# Shaping a minibinder for FMN reductase NtaB

A phenylalanine, set on a strand amid arginines and small residues, marks this site on FMN reductase (NADH) NtaB from Alphaproteobacteria. Facing it is a 72-residue helical minibinder. Every structure and binding effect here, however plausible, is computed rather than measured.

Target sequence: MTAAFRLQPTHHENPDRFIAAMAGAATQVSVVTTDGRAGRFGVTVSAFSSVSAEPPLVLVCINRRSPAIAAIEANDAFCVNLLGDDQSEIANCFAGRPGGLTPYDFTCADWRSAATGAPVLTGAIANFDCTVEATYDAGTHRIFIGRVQQALSRDAAPLAFSKRAYQALRPL

Starting binder: MSDKILTGEESVLLLDAMEKAAREARAAGHEPSDEDLLRFLEEAVAAHPDIAKNYDPIYAGVLIENVKRRLQ

Predicted structure:
């Protein structure tokens, strides 16, 4: 048996091939928002998941270079706003796609303040208002586990991202 | 890729310093412009070498907007 059949502990796939494979996945487009002592920030993410129902936990993955990282930690608050398929412009706003110095302009949408202080997006298909349960650094991103303080939902169609584009879903 | 990540305490420190400078300008009869707020941010960063190594100027606009919210 040779060492060629045993993976090195640091072995991994080529990042470009990884990204190409990931592009085919369908993900729920979300905006993670925070407000409090460190100020108000928002960032569009596609890495959202439920973690547990009892206790109610969710996770999001946020690029460690985002100012939302520091703000969420200091505020101990974030809301995960699951976007509806009519909210792609809000997704663009918080993805840094507008061309200005402050692309994260909250005036692009209507908000109210949650119990944690985090901004809650009006018209979202769901909102999960969270305190920070745990964080983990994983490569380029930080995973935030949120303990859900309030969950809201609206009967509306979700905004997905797949094949490098926003997608609307339809029933089979 | 940059490893510059402000802590939450560093972000609050910068916002507090910017707000203090802006209120001092108002007390002296000068409403601070966005250019003034950027200068206050850069002065605050320069005054704190540990923050300077974690600060990325791409976030200046978001910090300026947050100071403006405090000043309203």
């Amino acid at each position: 048996m040779t060492a060629a059949f045993r993976l090195q502990p640091t072995h991994h796939e080529n990042p470009d091939r990884f990204i190409a494979a990931m592009a085919g996945a369908a993900t729920q487009v979300s905006v993670v928002t925070t407000d409090g002592r460190a100020g108000r920030f928002g960032v569009t993410v596609s890495a959202f998941s439920s973690v547990s129902a009892e206790p109610p936990l969710v996770l999001v993955c946020i690029n460690r270079r985002s100012p939302a990282i520091a703000a969420i930690e200091a505020n101990d608050a974030f809301c995960v706003n699951l976007l509806g398929d009519d909210q792609s412009e809000i997704a663009n706003c918080f993805a840094g796609r507008p061309g200005g110095l402050t692309p994260y302009d909250f005036t692009c949408a209507d908000w109210r303040s949650a119990a944690t202080g985090a901004p809650v997006l009006t018209g979202a298909i769901a909102n999960f208002d969270c305190t920070v349960e745990a964080t983990y650094d994983a490569g380029t991103h930080r995973i935030f586990i949120g303990r859900v303080q309030q969950a809201l939902s609206r009967d509306a169609a979700p905004l997905a991202f797949s094949k490098r584009a926003y997608q609307a879903l339809r029933p089979l | 890729m940059s490893d510059k990540i402000l802590t939450g305490e560093e972000s609050v420190l910068l916002l507090d310093a910017m707000e203090k400078a802006a209120r001092e300008a108002r007390a002296a009869g000068h409403e601070p412009s966005d250019e003034d707020l950027l200068r206050f941010l850069e002065e605050a960063v320069a005054a704190h070498p540990d923050i300077a190594k974690n600060y990325d100027p791409i976030y200046a606009g978001v910090l300026i907007e947050n100071v403006k919210r405090r000043l309203q």

Each mutant carries one substitution in the binder and is compared with the running best, initially the starting design.

## Helix 1 of the binder

Would p.Ala17Leu hurt how the binder sticks to the target? No, the prediction shows no real effect. Neither alanine nor leucine makes steady contact with the target here, so the larger hydrophobic side chain apparently has nothing to grip. The starting design stays.

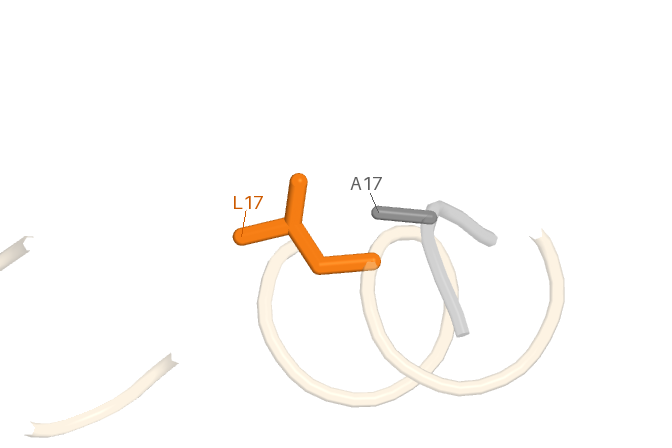
The p.Ala17Leu substitution, with the old side chain gray and the new one orange; no target residue, otherwise blue, is close enough to be drawn. The close-ups each come from a single predicted structure, whose polar contacts are dashed; the discussion ignores those that don't recur across predictions.

## Helix 4 and the target's Gly39 to Phe41

Does the p.Asn66Ser mutant gain or lose affinity? It is predicted to lose a great deal. The binder's Asn66 rests against target Gly39 and hydrogen bonds to the backbone of Arg40. Serine may be too short to reach that backbone, though the mutant has no reliable placement in which to check.

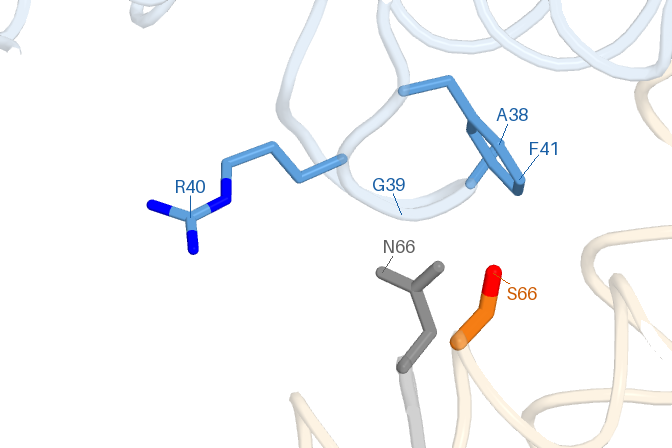
The p.Asn66Ser substitution beside target Ala38, Gly39, Arg40 and Phe41.

How does p.Asn66Gln alter the interaction? The modelled interaction is greatly diminished, and the binder's position becomes uncertain. Glutamine keeps the amide but carries it one carbon farther out. A backbone partner can hardly move to meet it, so length probably matters as well as chemistry.

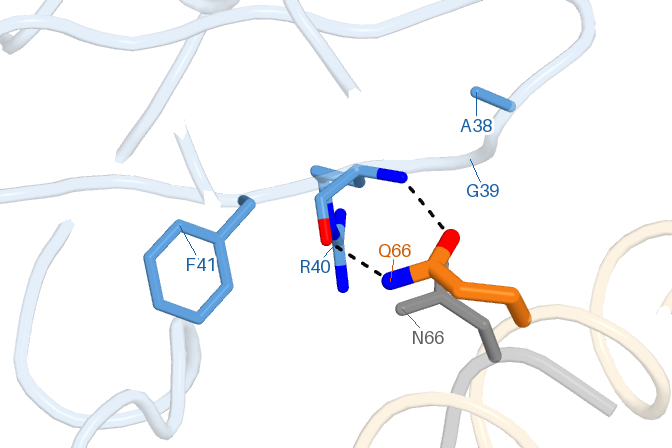
The p.Asn66Gln substitution with target residues Ala38 to Phe41.

Would p.Val62Leu weaken binding? Yes, it is predicted to. The binder's Val62, a turn earlier in helix 4, sits against target Phe41 and Tyr104. Leucine is also hydrophobic but reaches farther and may crowd those rings; without a dependable model of the complex, that remains an inference.

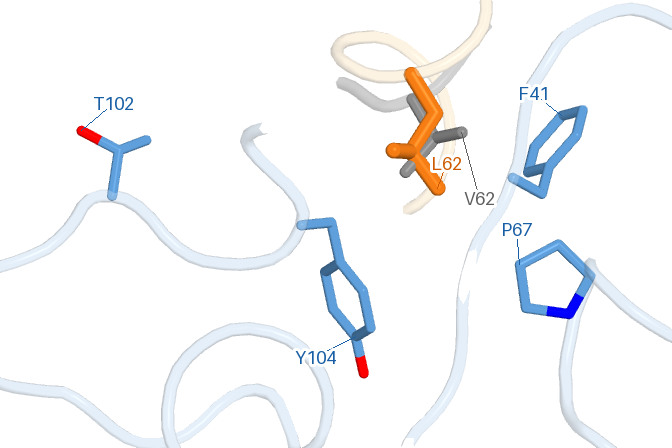
The p.Val62Leu substitution near target Phe41, Pro67, Thr102 and Tyr104.

Is affinity gained or lost with p.Asn66Asp? Predicted affinity falls, and no convincing arrangement emerges. Aspartate nearly matches asparagine in shape but has no side-chain hydrogen to donate. The bond to target Arg40's backbone may need that donor, or a charge may be costly in so close a fit.

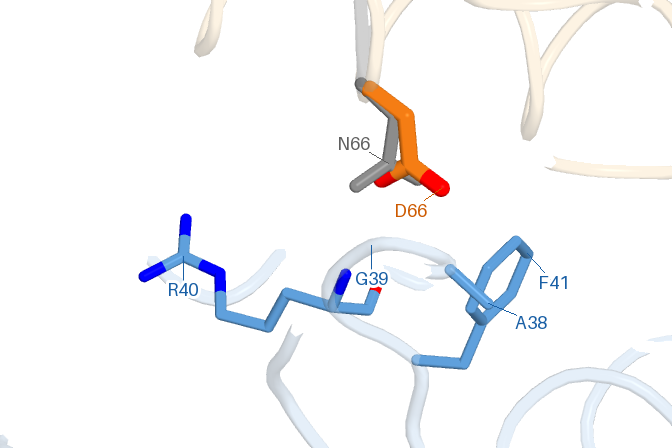
The p.Asn66Asp mutant laid onto the earlier design's pose, with target Ala38 to Phe41.

## Around the target's Asp35 to Ala38

What does p.Val12His do to the interaction? It diminishes it, according to the prediction. In helix 1, the binder's Val12 lies against target Arg37 and Ala38. A larger, polar ring plausibly fits this loop less well, although where the mutant sits is unresolved.

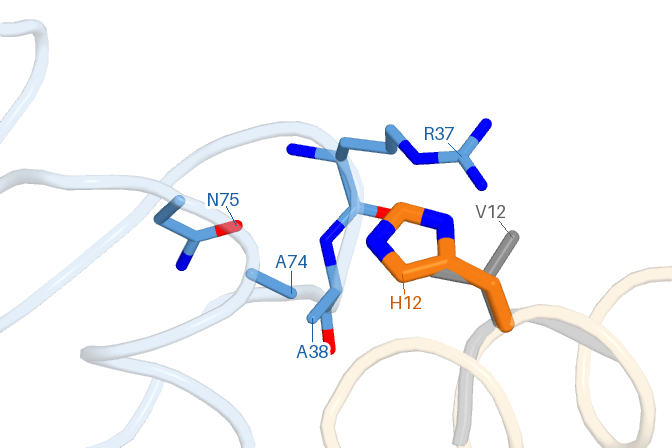
The p.Val12His mutant laid onto the earlier design's pose, near target Arg37, Ala38, Ala74 and Asn75.

Would p.Arg69Met hurt binding? Yes, it is predicted to hurt badly. The binder's Arg69, in helix 4, forms a salt bridge with target Asp35 and leans on Arg40 despite their shared positive charge. Methionine cannot make that bridge, a likely cause, though its own contacts cannot be trusted. The starting design remains the running best.

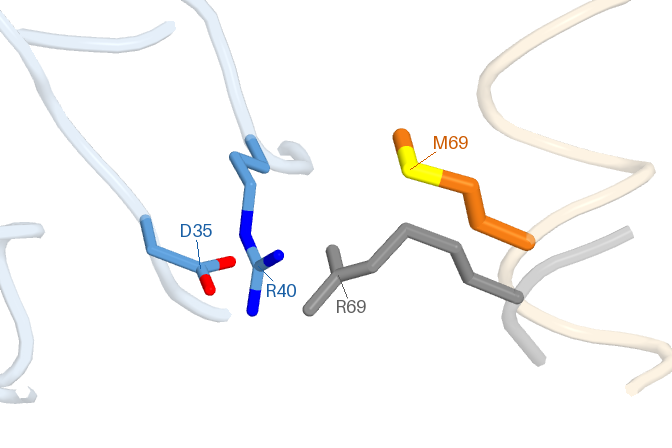
The p.Arg69Met substitution with target Asp35 and Arg40.

## Facing the target's Pro67 to Ala71

Does p.Ser11Leu raise or lower affinity? It raises predicted affinity greatly. The binder's Ser11, in helix 1, only grazes target Ala70, whereas leucine nestles against Phe41, Ala70 and Ala71. It appears to fill a hydrophobic space between the target's strand and helix that small, polar serine leaves open. This mutant becomes the running best.

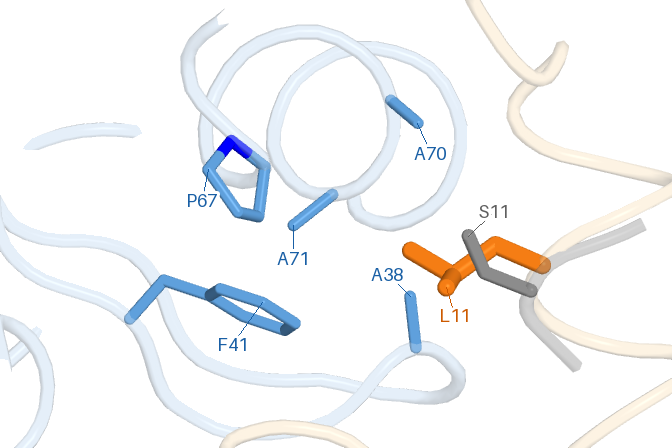
The p.Ser11Leu substitution among target Ala38, Phe41, Pro67, Ala70 and Ala71.

How does p.Ile58Glu change the interaction? The computed interaction is essentially unaltered. The binder's Ile58, in helix 4, just brushes target Arg65 and Pro67, and glutamate finds no lasting partner. A salt bridge between binder Asp3 and target Arg64 also disappears, without evident cost. The substitution is not kept.

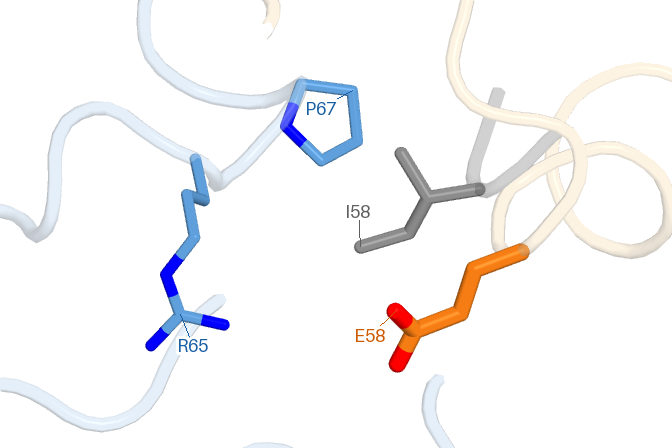
The p.Ile58Glu substitution near target Arg65 and Pro67.

## Along the target's Arg37 to Gly42

Would p.Asn66Gln hurt with Leu11 in place? Yes, it is predicted to hurt. Glutamine still touches target Gly39 but lacks the hydrogen bond to Arg40's backbone, and binder Val62 loses contact with target Tyr104. This supports the idea that the longer side chain misplaces its amide.

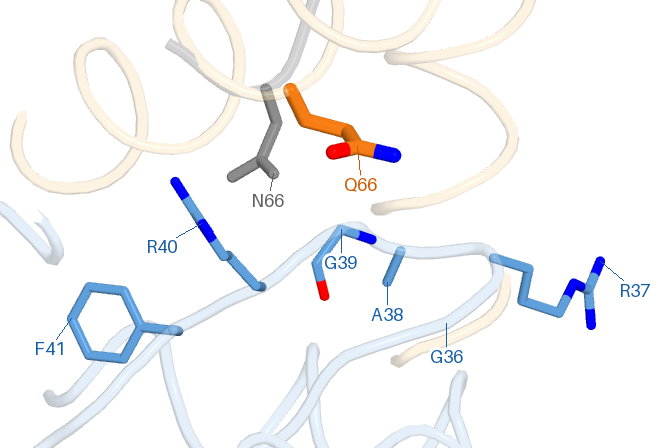
The p.Asn66Gln substitution along target Gly36 to Phe41.

Does the p.Asn66Tyr mutant gain or lose affinity? It loses heavily in the prediction. Tyrosine gives up asparagine's bond to target Arg40, instead pressing on Arg40, Phe41 and Tyr104 and hydrogen bonding to Gly42's backbone. The whole binder shifts: its Leu15 moves from target Ala38 to Phe41, its Val62 leaves Phe41, and its Arg69 parts from Asp35. Binder Ile58 and Leu63 pick up target Arg65 and Pro67, respectively, but the new contacts apparently cannot repay the disruption.

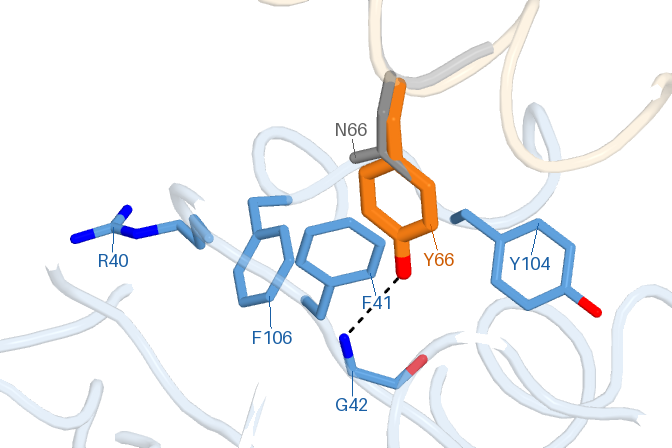
The p.Asn66Tyr substitution, with the old binder laid onto the new pose, near target Arg40, Phe41, Gly42, Tyr104 and Phe106.

How does p.Val12Leu affect the interaction? The modelled interaction is diminished. Leucine keeps valine's contacts with target Arg37 and Ala38 and adds Ala74, but binder Glu9 loses its salt bridge to Arg37. Together with the histidine result, this suggests that extra bulk suits the position poorly. The running best still carries only p.Ser11Leu.

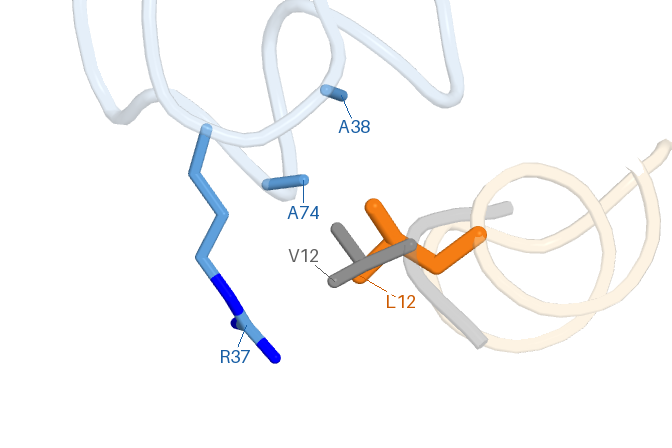
The p.Val12Leu substitution with target Arg37, Ala38 and Ala74.

## The target's arginines at 65 and 40

Would p.Asp56Arg hurt binding? No, it is actually predicted to help. Asp56, in the binder loop before helix 4, pairs with target Arg65 in the starting design but has no steady contact in the running best. Arginine lies along Arg65 and hydrogen bonds to its backbone, which seems to outweigh the repulsion between like charges. The mutant is the new running best.

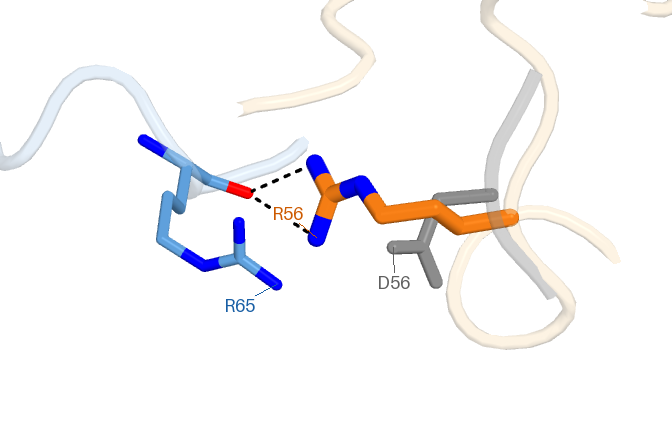
The p.Asp56Arg substitution beside target Arg65.

With Arg56 present, does p.Ile58Glu gain or lose affinity? It gains predicted affinity and is carried forward. Isoleucine's packing on target Pro67 gives way to a salt bridge with Arg65. Binder Tyr59 now bonds to Arg65's backbone as Arg56 lets go of it, and binder Leu11 also reaches target Ala38. The same substitution makes no difference beside Asp56, so exchanging a negative neighbor for a positive one may be what makes glutamate useful.

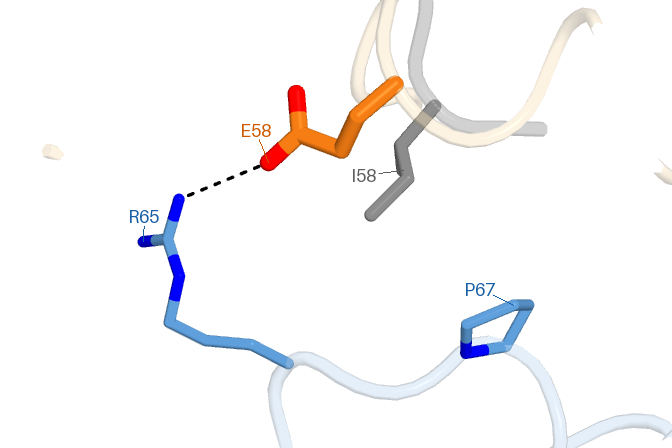
The p.Ile58Glu substitution with target Arg65 and Pro67.

How does p.Arg69Lys alter the interaction? The prediction is a diminished interaction. Lysine preserves the salt bridge to target Asp35 but no longer lies against Arg40. Charge alone therefore seems insufficient, and arginine's broad, flat tip probably supplies useful packing.

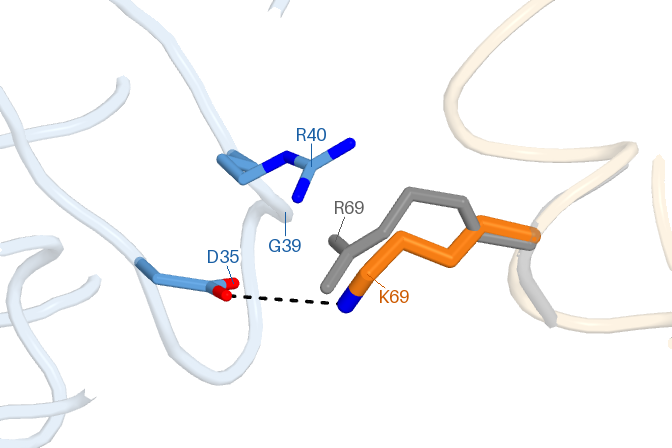
The p.Arg69Lys substitution near target Asp35, Gly39 and Arg40.

Would p.Arg56Met hurt how the binder holds on? Yes, it is predicted to hurt. Methionine still rests on target Arg65 and removes the like-charge pairing, so the contacts do not explain the loss. Arginine may help by balancing the binder's nearby Glu58, and it stays.

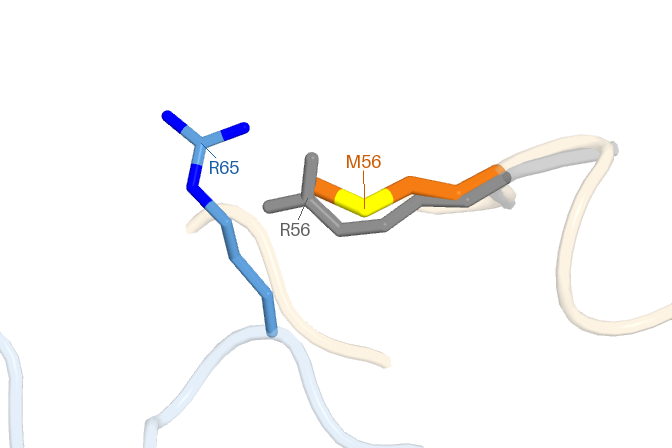
The p.Arg56Met substitution beside target Arg65.

## What the target asks of a binder

The best design combines p.Ser11Leu, p.Asp56Arg and p.Ile58Glu. It is predicted to bind far better than the starting design, with a confidently modelled interface.

Final binder: MSDKILTGEELVLLLDAMEKAAREARAAGHEPSDEDLLRFLEEAVAAHPDIAKNYRPEYAGVLIENVKRRLQ

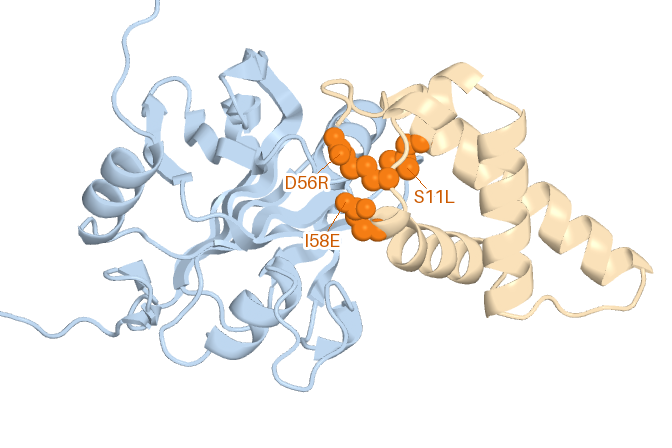
The final complex, with the target pale blue, the binder pale orange and side chains that differ from the start as orange spheres.

The predictions favor a hydrophobic leucine at binder position 11, covering target Ala38, Phe41, Ala70 and Ala71. Compact valines suit position 12, against target Arg37 and Ala38, and position 62, against Phe41. Position 66 calls for asparagine's short, neutral amide, bonded to the backbone of target Arg40. Arginine at 69 both pairs with target Asp35 and lies against Arg40, while target Arg65 is best met by binder Arg56 and Glu58 together.

The predictions discourage extra bulk at binder positions 12 and 62, a different length or charge at 66, and replacing the arginines at 56 and 69 merely because they face other arginines. Added hydrophobic surface appears to pay only where the target offers both room and a matching patch.